# Mutating a minibinder against ribosomal protein L30E

The target is ribosomal protein L30E from Oscillospiraceae.

Target sequence: MKDKTGLLTMCKKAGRLVTGMDMAKDACRNGTAFAVFTASDLSEKSLKEIRFHCGQGGVPLYASGMTMDEIGTALGKRSGIIAVTDKGFAAGLSKGLVPADTTEK

Starting binder sequence: MSERDKELLRKMKEIAKKELRAAENAKTDEEVAGAIVNAHDAFEDLADEGYNEDMIEKYLEEIMEEILEILRRR

The predicted pose of the binder on its target:
């Protein structure tokens, strides 16, 4: 995803992503998330938590390959978790990525 | 402007025309967002071919913003 920061910025400008654990969990729960991306430096506790919710919601989870600081530069706010709420942007941002196994706890 | 830069400009105009038309004719917001993604990927391919990256970056930003405006007006 690092090579797609322009697309990520555009996704935010389009109002088609939310950031943070609480917003991402809500998007998974209410069916609006089409993909979730995590920072490479997200804590194991937080990663385990969002992985559970992605599994429950049937939402693919991806390692972004970006740190929270890099995401912060792209989005204007330091973030460890991004939920993309548009199917087209989700497909574009996840192209070439392998989703994480969300069946484990 | 080099002959290679003139060729790049022609290619970028063709991609932009295609994706702007697709966005204007889209039936869903997803299809409009798809046009943004398609433009991005096509311009990335041009950068991989060794064309002038500064020209690509500037033109791509303009086109994605134009398609975004179509999405916002829906």
């Amino acid at each position: 995803m690092k090579d797609k920061t322009g697309l990520l910025t555009m996704c935010k400008k389009a109002g088609r992503l939310v950031t943070g654990m609480d917003m991402a969990k809500d998007a998974c729960r209410n069916g609006t998330a089409f993909a979730v991306f995590t920072a490479s430096d997200l804590s194991e506790k937080s990663l385990k938590e969002i992985r559970f919710h992605c599994g429950q919601g049937g939402v693919p989870l991806y390692a972004s390959g970006m740190t929270m600081d890099e995401i912060g530069t792209a989005l204007g706010k330091r973030s460890g978790i991004i939920a993309v709420t548009d199917k087209g942007f989700a497909a574009g941002l996840s192209k070439g990525l392998v989703p994480a196994d969300t069946t484990e706890k | 402007m080099s002959e290679r830069d003139k060729e790049l400009l022609r290619k970028m105009k063709e991609i932009a025309k295609k994706e702007l038309r697709a966005a204007e004719n889209a039936k869903t917001d997803e299809e409009v967002a798809g046009a943004i993604v398609n433009a991005h990927d096509a311009f990335e391919d041009l950068a991989d071919e060794g064309y002038n990256e500064d020209m690509i970056e500037k033109y791509l930003e303009e086109i994605m913003e134009e398609i975004l405006e179509i999405l916002r007006r829906r």

Nothing here was measured: every structure and every effect on binding comes from a structure prediction model.

## Step 1: E30Q

The binder's Glu30 rests against Lys87 of the target, so what happens when E30Q removes its charge?

The mutation is computed to be strongly unfavorable, and the model can no longer place the binder reliably. Glutamine is about the size of glutamate, which suggests that the negative charge matters near this lysine.

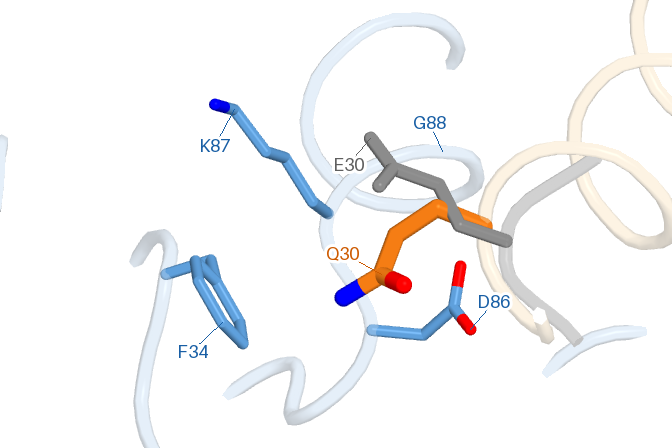
E30Q near target Asp86, Lys87 and Gly88, with the old side chain in gray, the new one in orange and target residues in blue. Each close-up shows one of several predicted models, with close polar atoms joined by dashes; the text goes by what most predictions agree on, which may be fewer bonds.

## Step 2: E30Y and V37M

What if E30Y puts an aromatic ring beside target Lys87, while V37M lengthens a helix 2 residue that touches target Leu7 and Gly92?

The pair ranks far lower than the parent sequence. No dependable binding mode emerges, and this step alone cannot separate the lost charge from the added bulk.

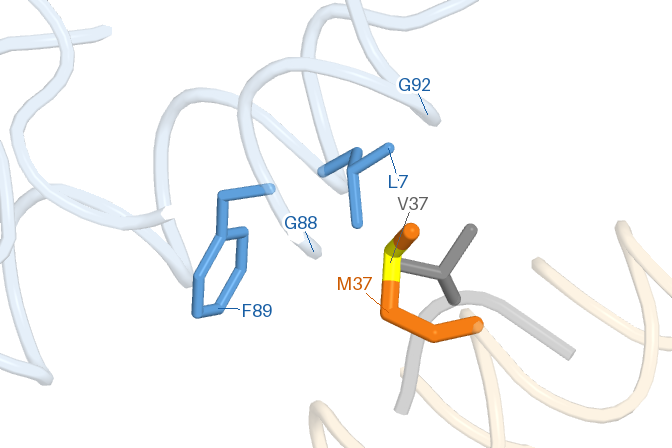
V37M with target Leu7, Phe89 and Gly92.

## Step 3: I36V and V37E

Binder Ile36 lies against target Met10 and Phe89, and Val37 against Leu7 and Gly92. How do I36V and V37E fare together?

Predicted affinity is much lower, with the binder's position left uncertain. Trimming one nonpolar side chain and charging its neighbor probably suits this greasy patch poorly, though either could be responsible.

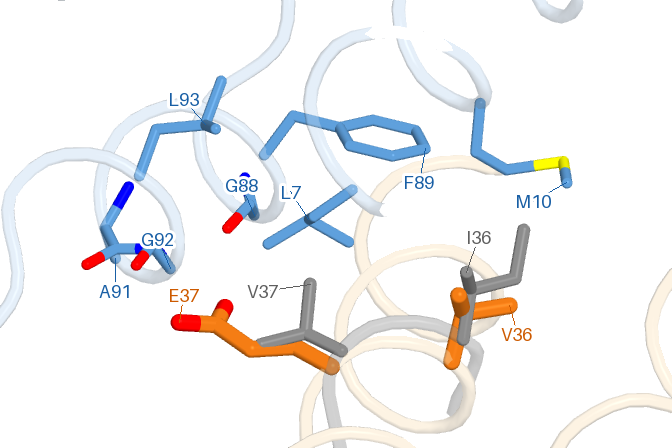
I36V and V37E overlaid on the parent pose, with target Leu7, Met10, Phe89 and Gly92.

## Step 4: V37M

What does V37M do by itself, where the binder's valine meets target Leu7 and Gly92?

It is heavily disfavored by the calculation, which finds no convincing complex. Glycine lets a neighboring helix approach closely, so there may be room for valine and little more. This mutation alone could account for step 2.

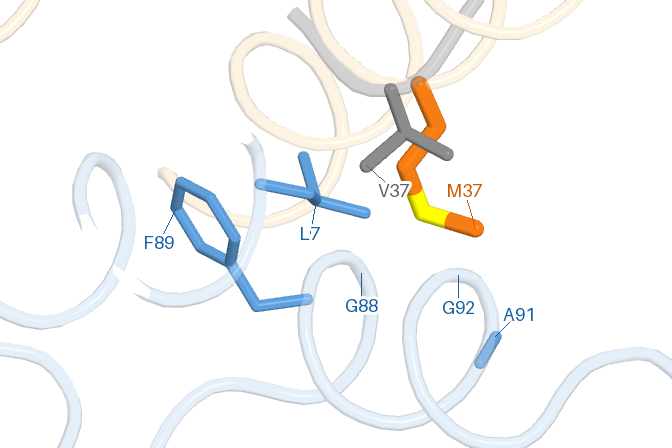
V37M overlaid on the parent pose, with target Leu7, Phe89 and Gly92.

## Step 5: L68W

On binder helix 3, Leu68 nestles among target Met10, Lys13 and Ala14. What comes of enlarging it with L68W?

The variant ranks far lower, and its docking becomes uncertain. Tryptophan's rigid double ring is probably too large for the space leucine fills.

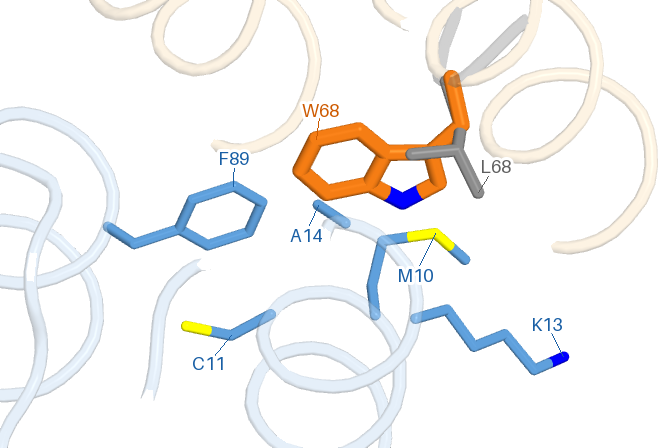
L68W overlaid on the parent pose, with target Met10, Lys13 and Ala14.

## Step 6: M64G and L68Q

Binder Met64 and Leu68 both contact target Met10, and Leu68 also reaches Lys13 and Ala14. What is the effect of M64G with L68Q?

Together they are predicted to be highly deleterious, leaving no trustworthy pose. Both withdraw nonpolar surface from Met10, and glycine can also loosen a helix, but their separate contributions are unknown.

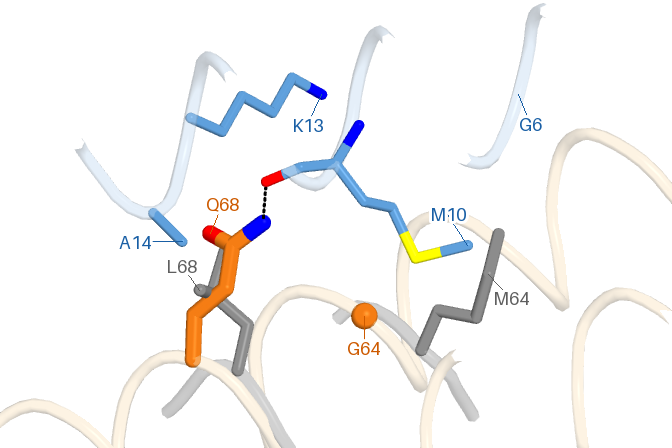
M64G and L68Q with target Gly6, Met10, Lys13 and Ala14.

## Step 7: V37E and H40L

Binder Val37 and His40 share target Leu7, with Val37 also touching Gly92. What if V37E adds a charge while H40L adds a hydrophobic side chain?

The calculation strongly disfavors the pair and cannot settle on a complex. Burying a carboxylate is a plausible cause, as in step 3, although neither step isolates V37E.

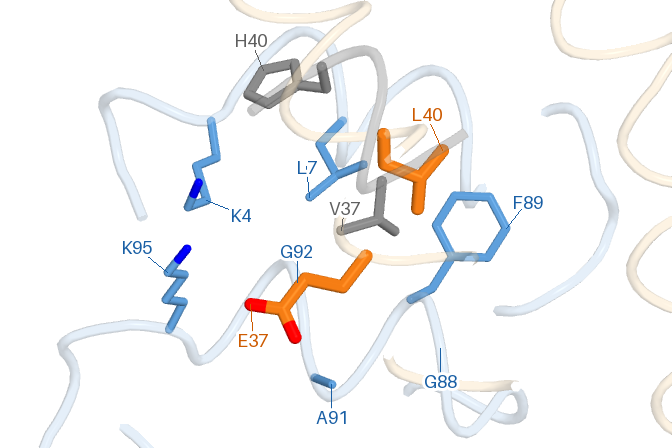
V37E and H40L with target Lys4, Leu7, Gly92 and Lys95.

## Step 8: D29E and L68I

Binder Asp29 forms a salt bridge with target Arg16, while Leu68 contacts Met10, Lys13 and Ala14. How are the conservative mutations D29E and L68I received?

Predicted affinity is lower. Glu29 keeps the salt bridge, but Ile68 touches only Met10. Isoleucine branches closer to the backbone, and its lost contacts may explain the drop, though D29E could contribute.

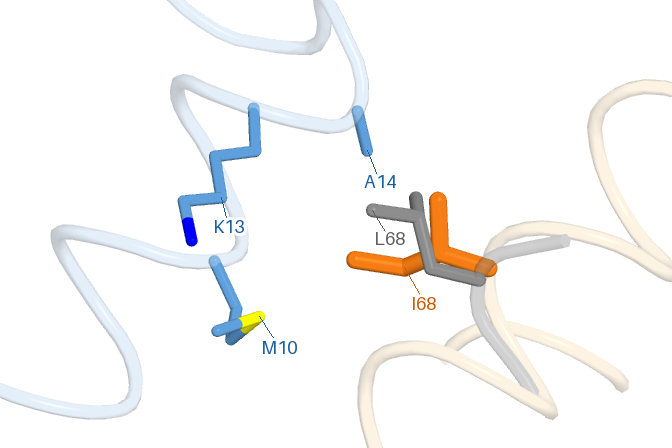
L68I with target Met10, Lys13 and Ala14.

## Step 9: V37I

What happens when V37I adds a single carbon to the binder's valine, next to target Leu7 and Gly92?

This is computed to be very unfavorable, and the binder has no well-defined placement. Taken with V37M, it suggests a tight size limit at position 37.

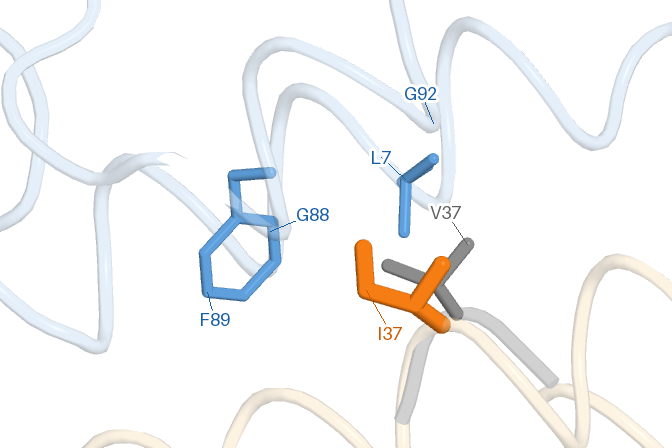
V37I with target Leu7, Phe89 and Gly92.

## Step 10: I36W

Binder Ile36 sits against target Met10 and Phe89. How does an aromatic replacement, I36W, compare?

It ranks far below the parent sequence, which is still the starting design. There is no reliable pose to inspect, but a ring this large may hold the helices apart.

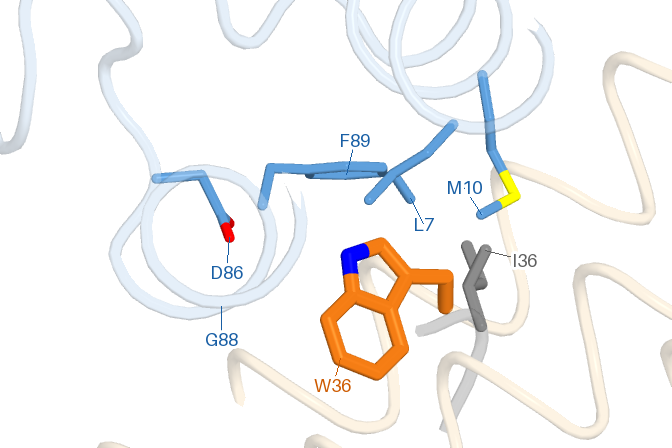
I36W with target Leu7, Met10 and Phe89.

## Step 11: E57K and E61Q

Glu57 and Glu61, on binder helix 3, make no consistent contact with the target. What do E57K and E61Q change?

The pair is predicted to be beneficial and joins the parent sequence. Lys57 still has no steady partner and Gln61 only grazes target Met10, so contacts do not explain the gain. The mutations might ease repulsion within a very acidic helix.

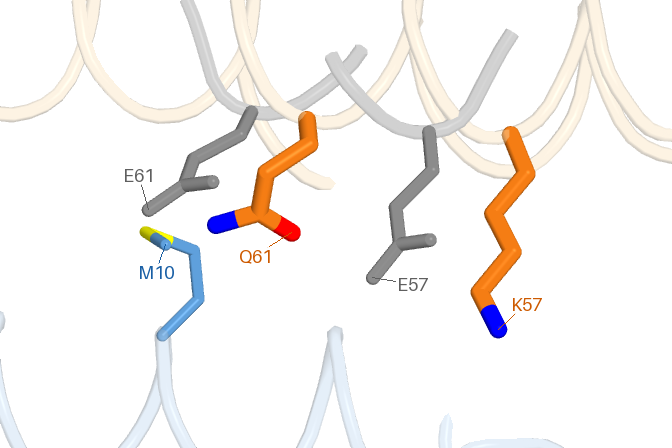
E57K and E61Q with target Met10.

## Step 12: I36E

What follows when I36E places an acid where the binder's isoleucine meets target Met10 and Phe89?

Predicted affinity is far lower than for the new parent sequence, and the arrangement of the complex is uncertain. Glutamate would probably have to shed water against these nonpolar residues without a compensating charge.

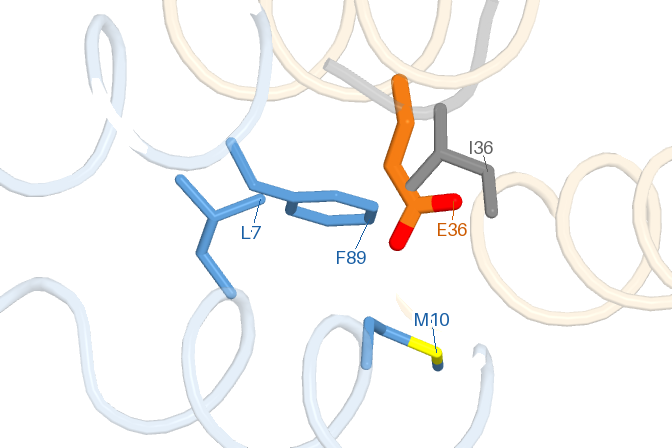
I36E with target Leu7, Met10 and Phe89.

## Step 13: A33I

Ala33, on binder helix 2, touches target Phe89. What does the larger, branched side chain of A33I do?

It is strongly favored by the calculation and is carried into the parent sequence. Ile33 keeps Phe89 and also reaches target Arg16 and Asp86. Elsewhere, binder His40 gains contact with target Lys4, and binder Met64 with target Gly6. Isoleucine seems to fill space that alanine left empty, perhaps seating both helices more snugly.

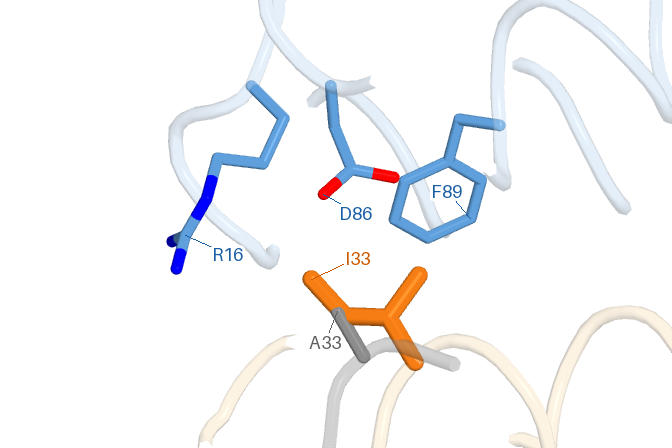
A33I with target Arg16, Asp86 and Phe89.

## Step 14: Q61N

Binder Gln61 now brushes target Gly6, Met10 and Lys13. Does shortening it with Q61N matter?

The mutation is predicted to be roughly neutral, so Gln61 stays. Asn61 retains only a glancing contact with Met10, suggesting that these peripheral touches contribute little.

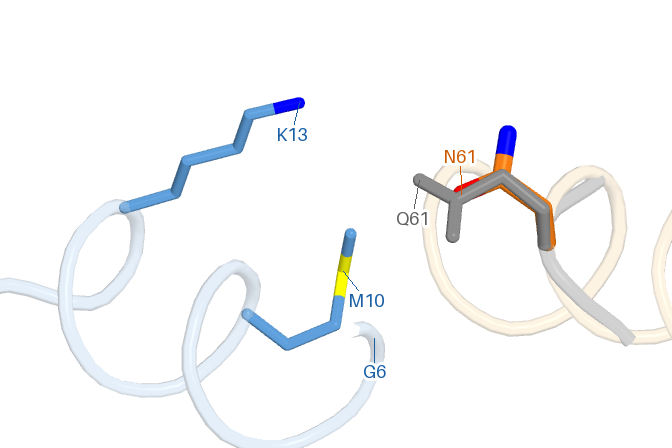
Q61N with target Gly6, Met10 and Lys13.

## Step 15: E44P

Glu44, on binder helix 2, makes a salt bridge with target Lys4. What is the result of E44P?

The variant ranks much lower. Pro44 has no lasting target contact, and binder Met64 loses target Gly6. Proline both removes the charge and tends to distort helices, so the cost may reflect more than the missing salt bridge.

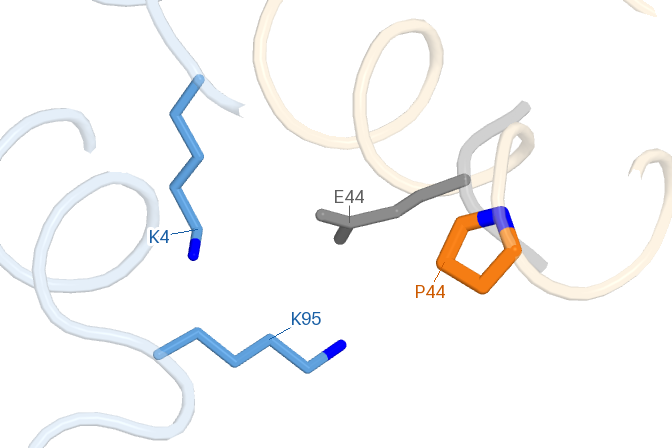
E44P with target Lys4 and Lys95.

## Step 16: H40W

Binder His40 lies against target Lys4 and Leu7. How does the broader ring of H40W fare?

Predicted affinity is about the same, and the parent sequence keeps histidine. Trp40 holds both contacts and adds target Gly6, while binder Met64 loses Gly6, so the changes may cancel.

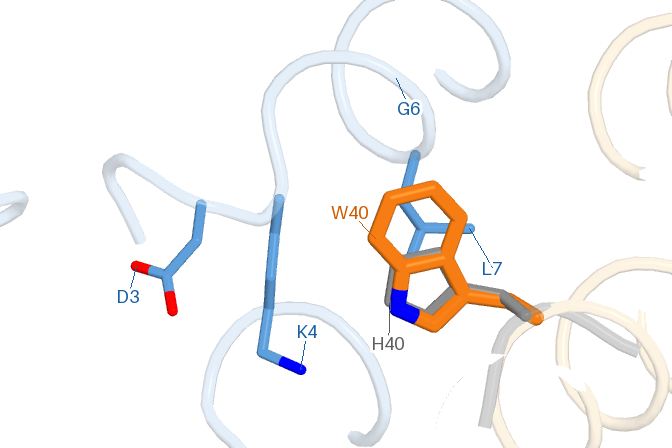
H40W with target Lys4, Gly6 and Leu7.

## What this target wants from a binder

The best design comes from step 13. It carries A33I, E57K and E61Q, has a confidently predicted interface, and ranks far higher than the start.

Final binder sequence: MSERDKELLRKMKEIAKKELRAAENAKTDEEVIGAIVNAHDAFEDLADEGYNEDMIKKYLQEIMEEILEILRRR

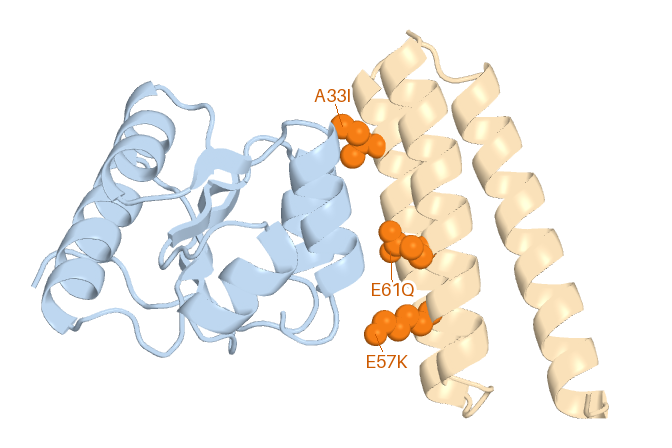
The final complex, with the target in pale blue, the binder in pale orange and side chains that differ from the start as orange spheres.

The predictions favor closely fitted nonpolar side chains over the target's Met10, Ala14 and Phe89. On the binder, isoleucine at 33 gives the largest gain, while Ile36, Val37 and Leu68 are best left alone. Val37, which contacts Phe89 in the final model, appears especially sensitive to size. Met64 adds to the cover over Met10, and position 40 accepts histidine or tryptophan against target Lys4 and Leu7.

Around this patch, the modelled salt bridges pair binder Asp29 with target Arg16, Glu44 with Lys4, and Glu65 with Lys13. Glutamate is also favored over glutamine at binder position 30 in the starting design, although it ends up near the target's like-charged Asp86, leaving its role uncertain. At the binder's periphery, Lys57 and Gln61 together are preferred to glutamates.

The calculations argue against tryptophan at 36 or 68, extra bulk at 37, charge within the nonpolar patch, and proline at 44.